# Minibinder variants against a polymerase beta nucleotidyltransferase domain

The target is a polymerase beta nucleotidyltransferase domain-containing protein from Clostridia.

Target sequence: MKRGGKIIKDDITFALRRYFAKKENVPFAYLFGSYAREKQKESSDIDIAVYLSGTPQDEFFKCKLEFKTELEEIFKKPVDVVIMNSAPPLLNHEIFKDGVLIKNADPSLLSDFRRKNFYFYLDQMYIINTYLKSTKEKIREKLR

Starting binder: MSKEEKIMSLVEELGRVAPDPAEFIAMSELLLDAIFNGNEEKLNEALDKRLKEQDGGDMPERVERIKKGVKELAQ

Folding the sequences together gives this model.
Amino acid sequence: MKRGGKIIKDDITFALRRYFAKKENVPFAYLFGSYAREKQKESSDIDIAVYLSGTPQDEFFKCKLEFKTELEEIFKKPVDVVIMNSAPPLLNHEIFKDGVLIKNADPSLLSDFRRKNFYFYLDQMYIINTYLKSTKEKIREKLR
Amino acid sequence: MSKEEKIMSLVEELGRVAPDPAEFIAMSELLLDAIFNGNEEKLNEALDKRLKEQDGGDMPERVERIKKGVKELAQ
Repeated sequence: MKRGGKIIKDDITFALRRYFAKKENVPFAYLFGSYAREKQKESSDIDIAVYLSGTPQDEFFKCKLEFKTELEEIFKKPVDVVIMNSAPPLLNHEIFKDGVLIKNADPSLLSDFRRKNFYFYLDQMYIINTYLKSTKEKIREKLR
Repeated sequence: MSKEEKIMSLVEELGRVAPDPAEFIAMSELLLDAIFNGNEEKLNEALDKRLKEQDGGDMPERVERIKKGVKELAQ
């Protein structure tokens, strides 16, 4: 609900909790991005992350679009939806770090997913950091 | 910041655009090709494709910072 003309984090989280309470295929969801950090501008998108249970992977895009469309009708603002099941581990790591949990209907599933995502995050950071080391030396050679 | 540091900063920023390691490495090579050999087309095409796939958070601002930084460094 907006009062005084601005949409704030508490209004958004209240509406999201109500919206997702009805979504049986969403065991947990987060608000993230600028609204979660309270650094939103009038032009800022509302960023939502959802985990899907009992939904085949080839339906993820359809679900993403349905959530986006329905939430944009509620908020009258652009909404971006991330499906956490297939999101990059780094993005999920940042959502867990800075996001606001708006639904948690399966705490064990959330805990298991956070643990699994963290191990993937560490594996990816090792590969990236190894590449960065060799690339830094390559750049130095080219700039000699 | 030195030129080396500026280039590395842009490479690291690509990690936020393409967090999958294979995509990150591929895009980083395009970025270096753009800076050292002037081949910006493929980098910009890859960045724009990524933006169409995932434009949440501060992704548009990141893509623009990367494009601007590459153009400045490529002479």

All structures and effects described here come from a structural model, so they are plausible predictions that no measurement has verified.

## The faces of helices 1 and 2

Problem: What does E4R+F36L, in binder helices 1 and 2, do to the starting design?

Solution: Computed binding goes down sharply. Binder E4 forms a salt bridge with target R140, and F36 rests against target K142 and L143. The variant has no reliable placement, but arginine may repel R140, and leucine offers less surface. The starting design remains the template, the best design so far, on which each variant is built.

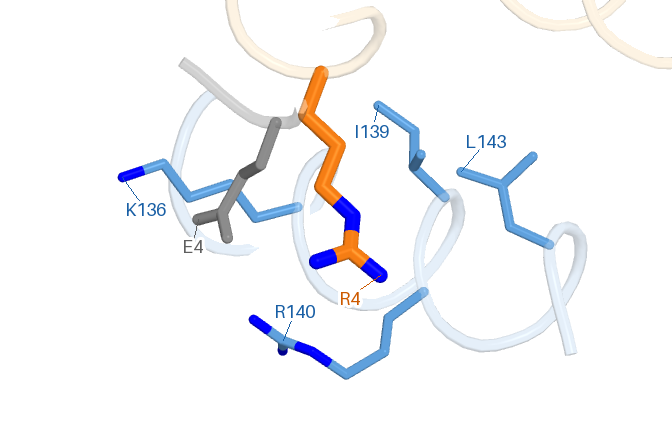
E4R, with the old side chain gray, the new one orange, and target K136, I139, R140 and L143 blue. Only one of the repeated predictions is pictured each time, with dashes for its possible hydrogen bonds; the text goes by what most predictions agree on, which may be fewer bonds.

Problem: How does I7L+I25K, on the same helices, fare?

Solution: It is less likely to bind, by the model. The binder's I7 meets target I139, and its I25 meets target Y131. The new contacts are uncertain; a changed shape or a charge at a hydrophobic contact could be responsible.

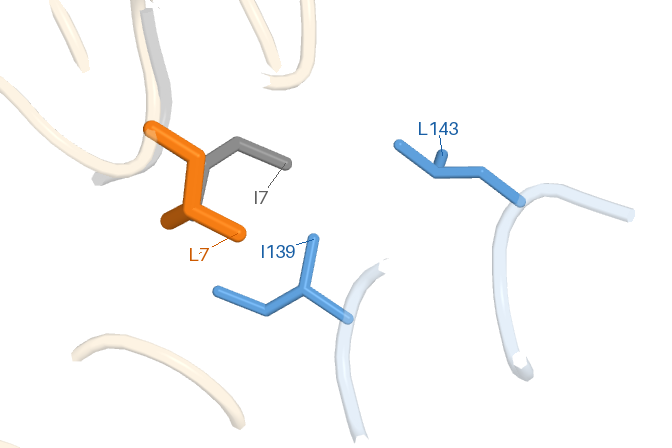
I7L, overlaid on the template's pose, beside target I139 and L143.

Problem: What follows from I7N+D20Q, in helix 1 and the adjoining loop?

Solution: The pair is expected to reduce affinity greatly, and no dependable pose emerges. Binder D20 only grazes target Q124, so suspicion falls more on I7N, which offers hydrophobic target I139 a polar amide.

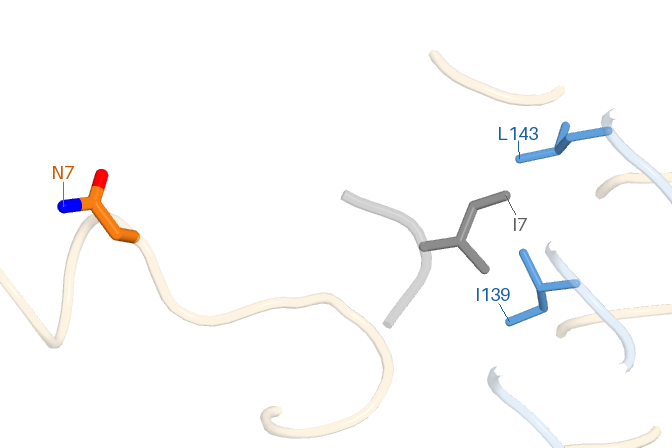
I7N, overlaid on the template's pose, near target I139 and L143.

Problem: What is the effect of M8H+E29I, in helices 1 and 2?

Solution: Computed binding drops steeply, leaving the pose unresolved. Binder M8 lies among target L132, T135, K136 and I139, while E29 hydrogen-bonds to target Y131 and pairs with target K138. Histidine may fit less well than flexible methionine, and isoleucine can make neither polar link.

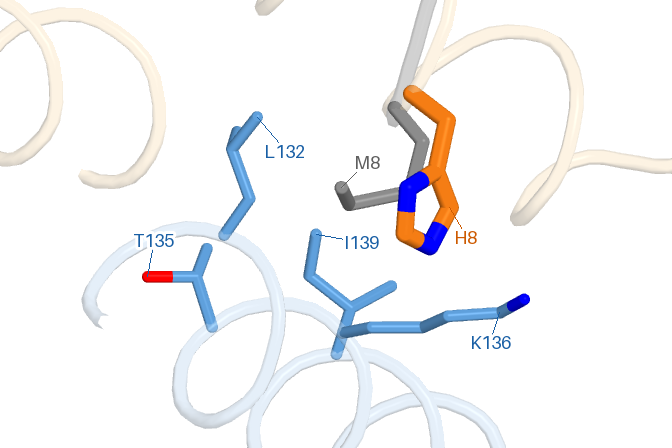
M8H, superposed on the template's pose, among target L132, T135, K136 and I139.

Problem: What happens when L32F+F36L exchanges two side chains of helix 2?

Solution: By the model, this variant is far less likely to bind. In the template, L32 touches target I139 and F36 covers target K142 and L143. With no trustworthy new pose, one can only infer that a ring at 32 does not replace one at 36.

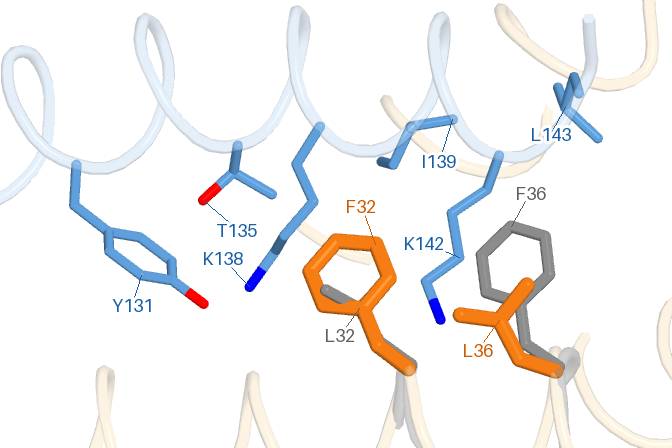
L32F+F36L, overlaid on the template's pose, with target Y131, T135, K138, I139, K142 and L143.

Problem: What if L32F comes with a loop swap, as D20M+L32F?

Solution: Computed binding is about level, and the template stays. Binder F32 keeps target I139 and reaches Y131 and T135, while M20 still skims target Q124. Binder M8, P19 and F24 lose touch with target T135, P88 and L132, respectively, perhaps offsetting the gain. Tolerance of F32 here points to F36L in the previous loss.

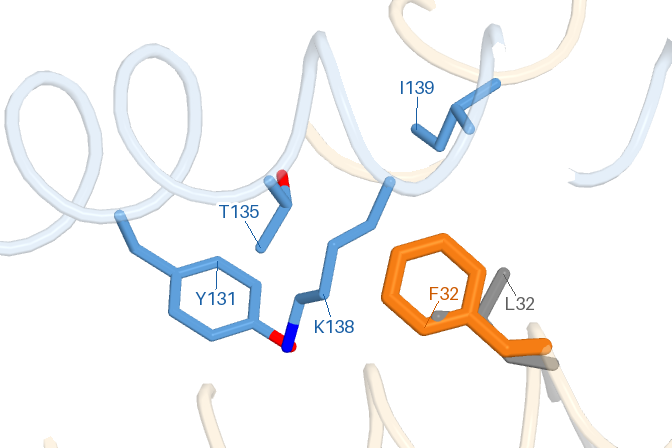
L32F beside target Y131, T135, K138 and I139.

Problem: How does helix 1 take V11D?

Solution: This swap is expected to reduce affinity. Binder V11 only brushes target L132, and the variant cannot be placed reliably. Aspartate probably pays to shed water beside that leucine, so even a light contact can restrict the chemistry.

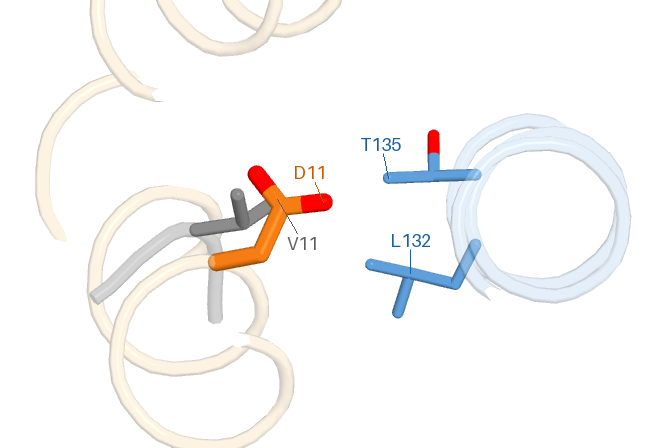
V11D near target L132 and T135.

## The loops and their neighbouring helices

Problem: What does the loop swap G56N do?

Solution: Predicted affinity hardly moves, so the swap is left behind. Binder G56 lies at the fringe of target D47 and D80, and N56 is similarly marginal to target D45 and D47.

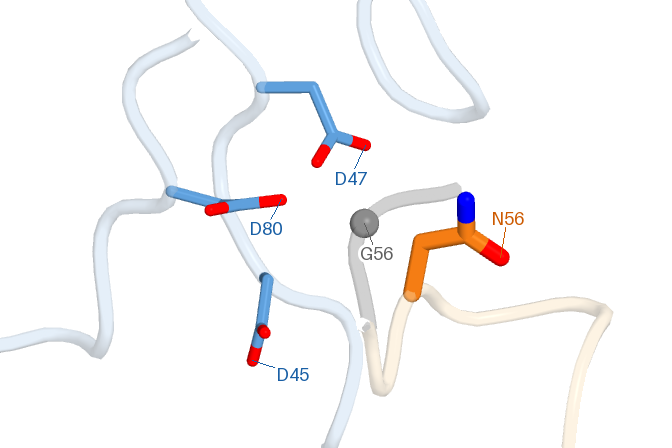
G56N near target D45, D47 and D80.

Problem: How does P19K+P60R, in a loop and helix 4, compare?

Solution: Computed binding goes up, and this becomes the template. Binder P19 rests on target P88 and L90, whereas K19 only skirts target P88, P89 and Q124. Position 60 has no lasting contact either way. Binder D55 gains a salt bridge to target K64, but the contacts neither explain the gain clearly nor single out a swap.

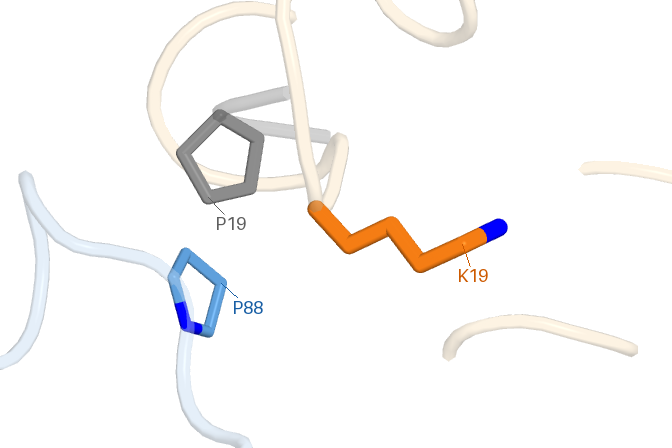
P19K beside target P88, with the old binder overlaid on the new pose.

Problem: What comes of E12G+D20N, in helix 1 and the following loop?

Solution: The variant is about as likely to bind, by the model, and is not kept. Glycine gives up most of binder E12's packing against target L132, N20 stays peripheral to target Q124, and binder E29 loses its bridge to target K138. These contacts appear dispensable.

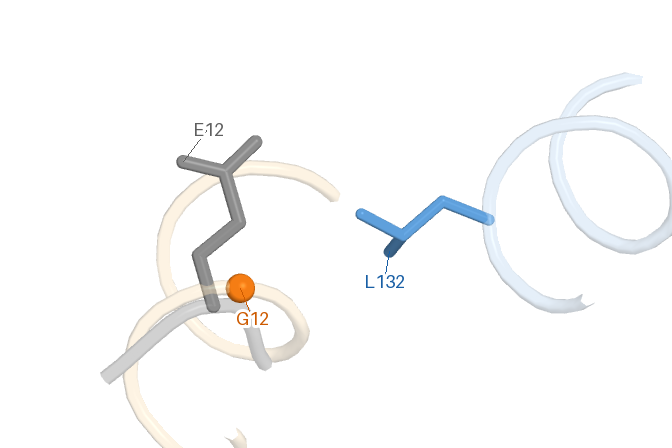
E12G next to target L132.

Problem: What about D58Q+R62K, in a loop and helix 4?

Solution: Computed binding holds steady, as does the template. Binder Q58 lacks both D58's salt bridge to target R37 and its like-charge encounter with target D47; K62 loses R62's faint touch on target E94. Elsewhere, losses such as binder G57's hydrogen bond to D47 may balance gains such as backbone bonds from binder G15 and A18 to target Q124.

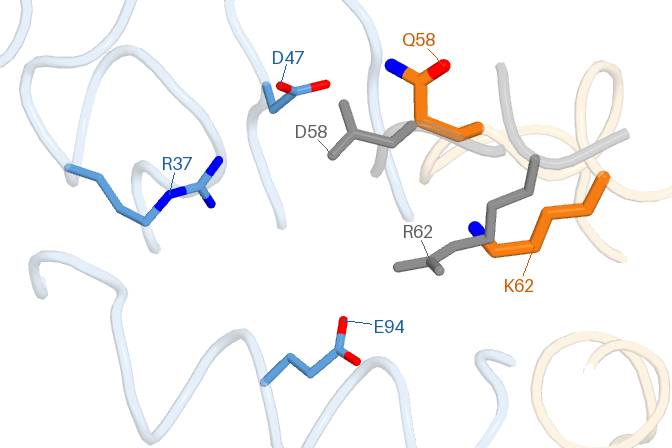
D58Q+R62K with target R37, D47 and E94.

Problem: How does E4Q+R62I, in helices 1 and 4, perform?

Solution: It is expected to leave affinity much the same, and is not adopted. Binder Q4 loses the salt bridge but still lies against target I139 and R140, and hydrogen-bonds to the backbone of target K136. Binder I62 has no stable contact. A negative charge at position 4 seems optional.

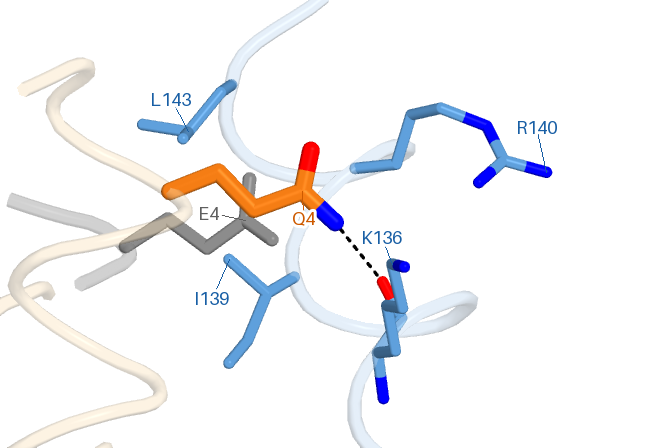
E4Q among target K136, I139, R140 and L143.

Problem: And E4N+F36V, in helices 1 and 2?

Solution: Computed binding falls heavily, with no credible pose. Asparagine may be too short to reach target I139 and R140, and valine too small to span target K142 and L143. Every variant that shrinks binder F36 fares much worse, though none changes it alone.

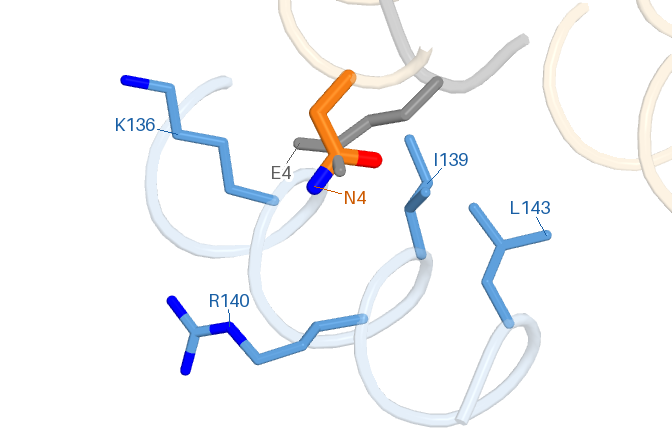
E4N with target K136, I139, R140 and L143.

Problem: What does the loop swap D55S change?

Solution: It is expected to enhance affinity and joins the template. Binder D55 pairs with target K64 but sits close to negatively charged target D80; serine gives up the bridge and hydrogen-bonds to D80. Binder R60 also pairs with D80, and binder D58 no longer crowds target D47. Relief of repulsion plausibly outweighs the lost bridge.

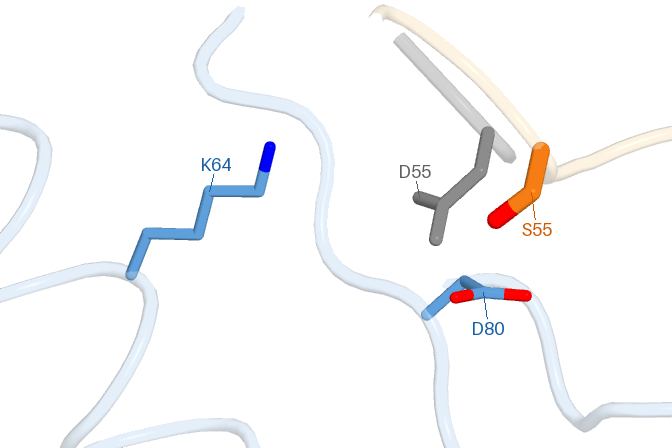
D55S with target K64 and D80.

## Along the target helix and around the rim

Problem: What results from P21K+E29F, both in helix 2?

Solution: The variant is much less likely to bind, by the model. Binder P21 nestles against target Q124 and I127; K21 keeps I127 and bridges to target D123. Binder F29 loses the polar links to target Y131 and K138, and binder F24 leaves target L132. Fresh contacts apparently cannot repay these losses.

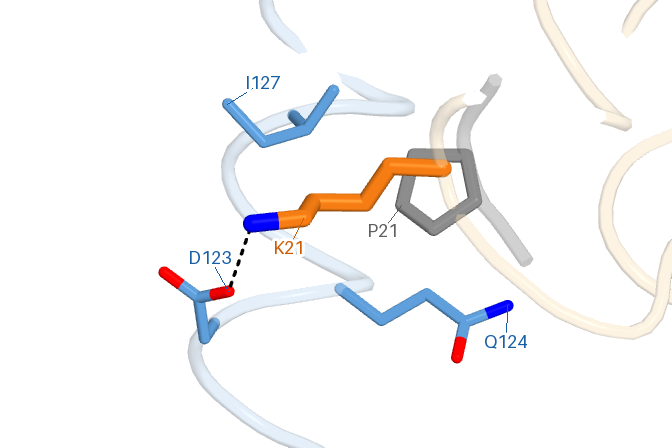
P21K beside target D123, Q124 and I127.

Problem: How does G15K+F36W, in helices 1 and 2, fare?

Solution: By the model it is more likely to bind, and both swaps enter the template. Binder G15 scarcely reaches target L90 and I128, whereas K15 settles against I128, as binder P21 now does too. Binder W36 retains target K142 and L143. Lysine's hydrocarbon stem or tryptophan's broader ring may bury more surface.

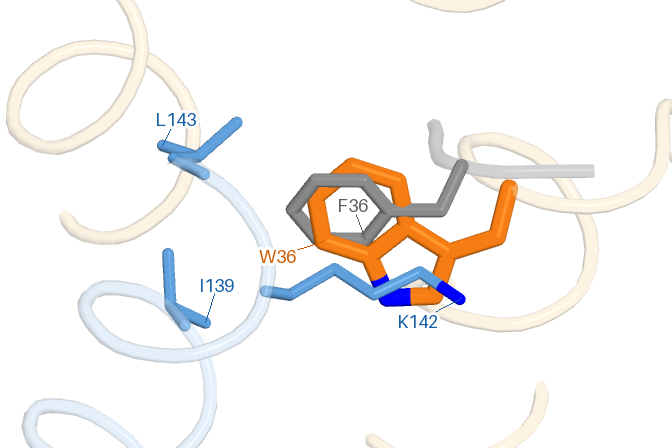
F36W beside target I139, K142 and L143.

Problem: What does R16H+W36F do on those same helices?

Solution: Computed binding is little changed, so the template stands. Binder H16 replaces a salt bridge to target E94 with a hydrogen bond and leans on target L90. Binder F36 covers the same residues as W36. This hints that K15 mattered in the preceding gain, although H16 could mask a loss.

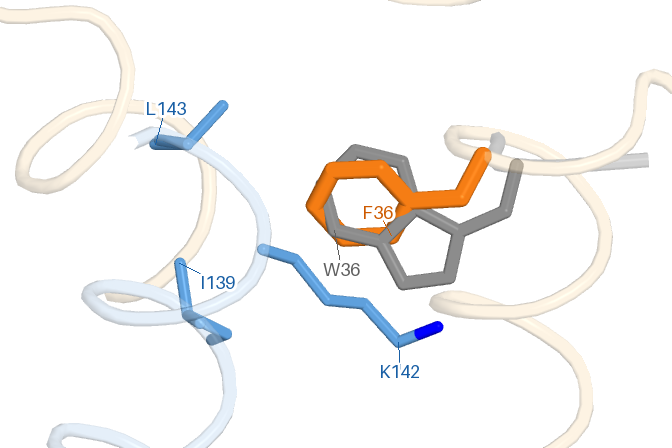
W36F beside target I139, K142 and L143.

Problem: What is the effect of the loop swap G57S?

Solution: Expected affinity stays similar, and glycine is retained. Binder G57's backbone bond to target D47 gives way to hydrogen bonds with target D45 and packing against S44 and D45, seemingly an even trade.

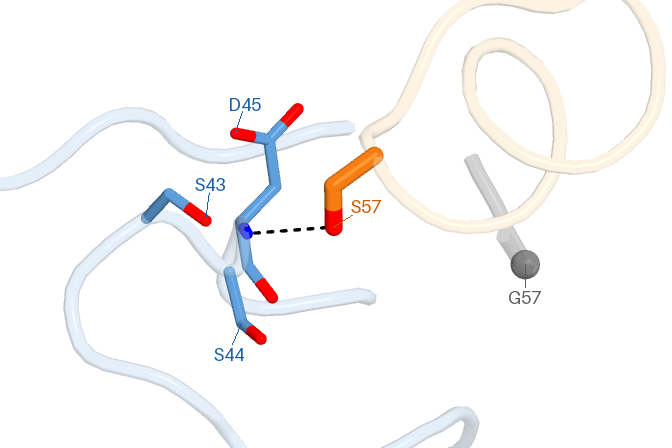
G57S near target S43, S44 and D45, with the old binder overlaid on the new pose.

Problem: How does helix 2 take S28R?

Solution: Computed binding goes down, so serine stays. Binder S28 sits against target Y131. Arginine hydrogen-bonds to that residue's backbone and to target T135, but approaches positively charged target K138, and binder F24 and E29 lose their hold on Y131. Bulk and repulsion probably outweigh the new bonds.

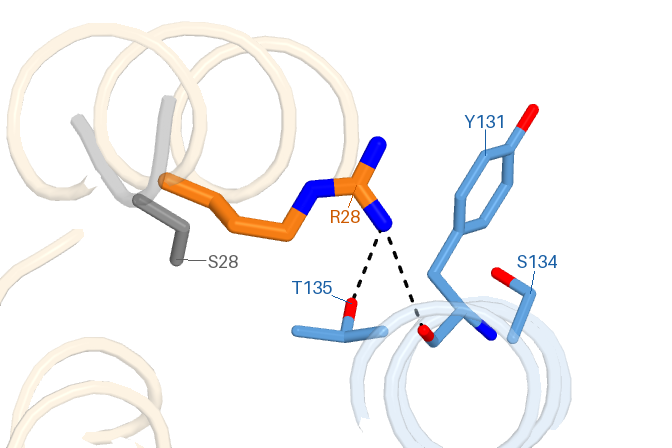
S28R with target Y131, S134 and T135.

## The whole interface

The best design carries G15K+P19K+F36W+D55S+P60R and, by the model, is far more likely to bind than the start.

Final binder: MSKEEKIMSLVEELKRVAKDPAEFIAMSELLLDAIWNGNEEKLNEALDKRLKEQSGGDMRERVERIKKGVKELAQ

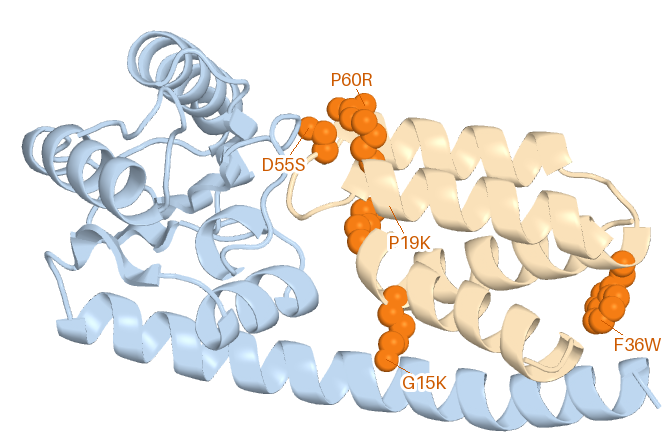
The final complex, with the target pale blue, the binder pale orange, and side chains that differ from the start as orange spheres.

The predictions favor a largely hydrophobic face along the target helix: binder I7, M8 and L32 on target I139, P21 and K15 on target I128, and F24 and I25 on target Y131. Near Y131 they also favor a small residue at binder position 28 and, less certainly, a hydrogen-bonding one at 29.

Binder position 36 appears to need an aromatic ring, F or W, against target K142 and L143, and position 4 a long polar side chain, E or Q, by target R140. At binder position 55, neutral serine suits target D80 better than aspartate.

The predictions disfavor an acid at binder position 11 and arginine at 28. Paired swaps also caution against shrinking 36, placing R or N at 4, and disturbing I7, M8, P21 or I25.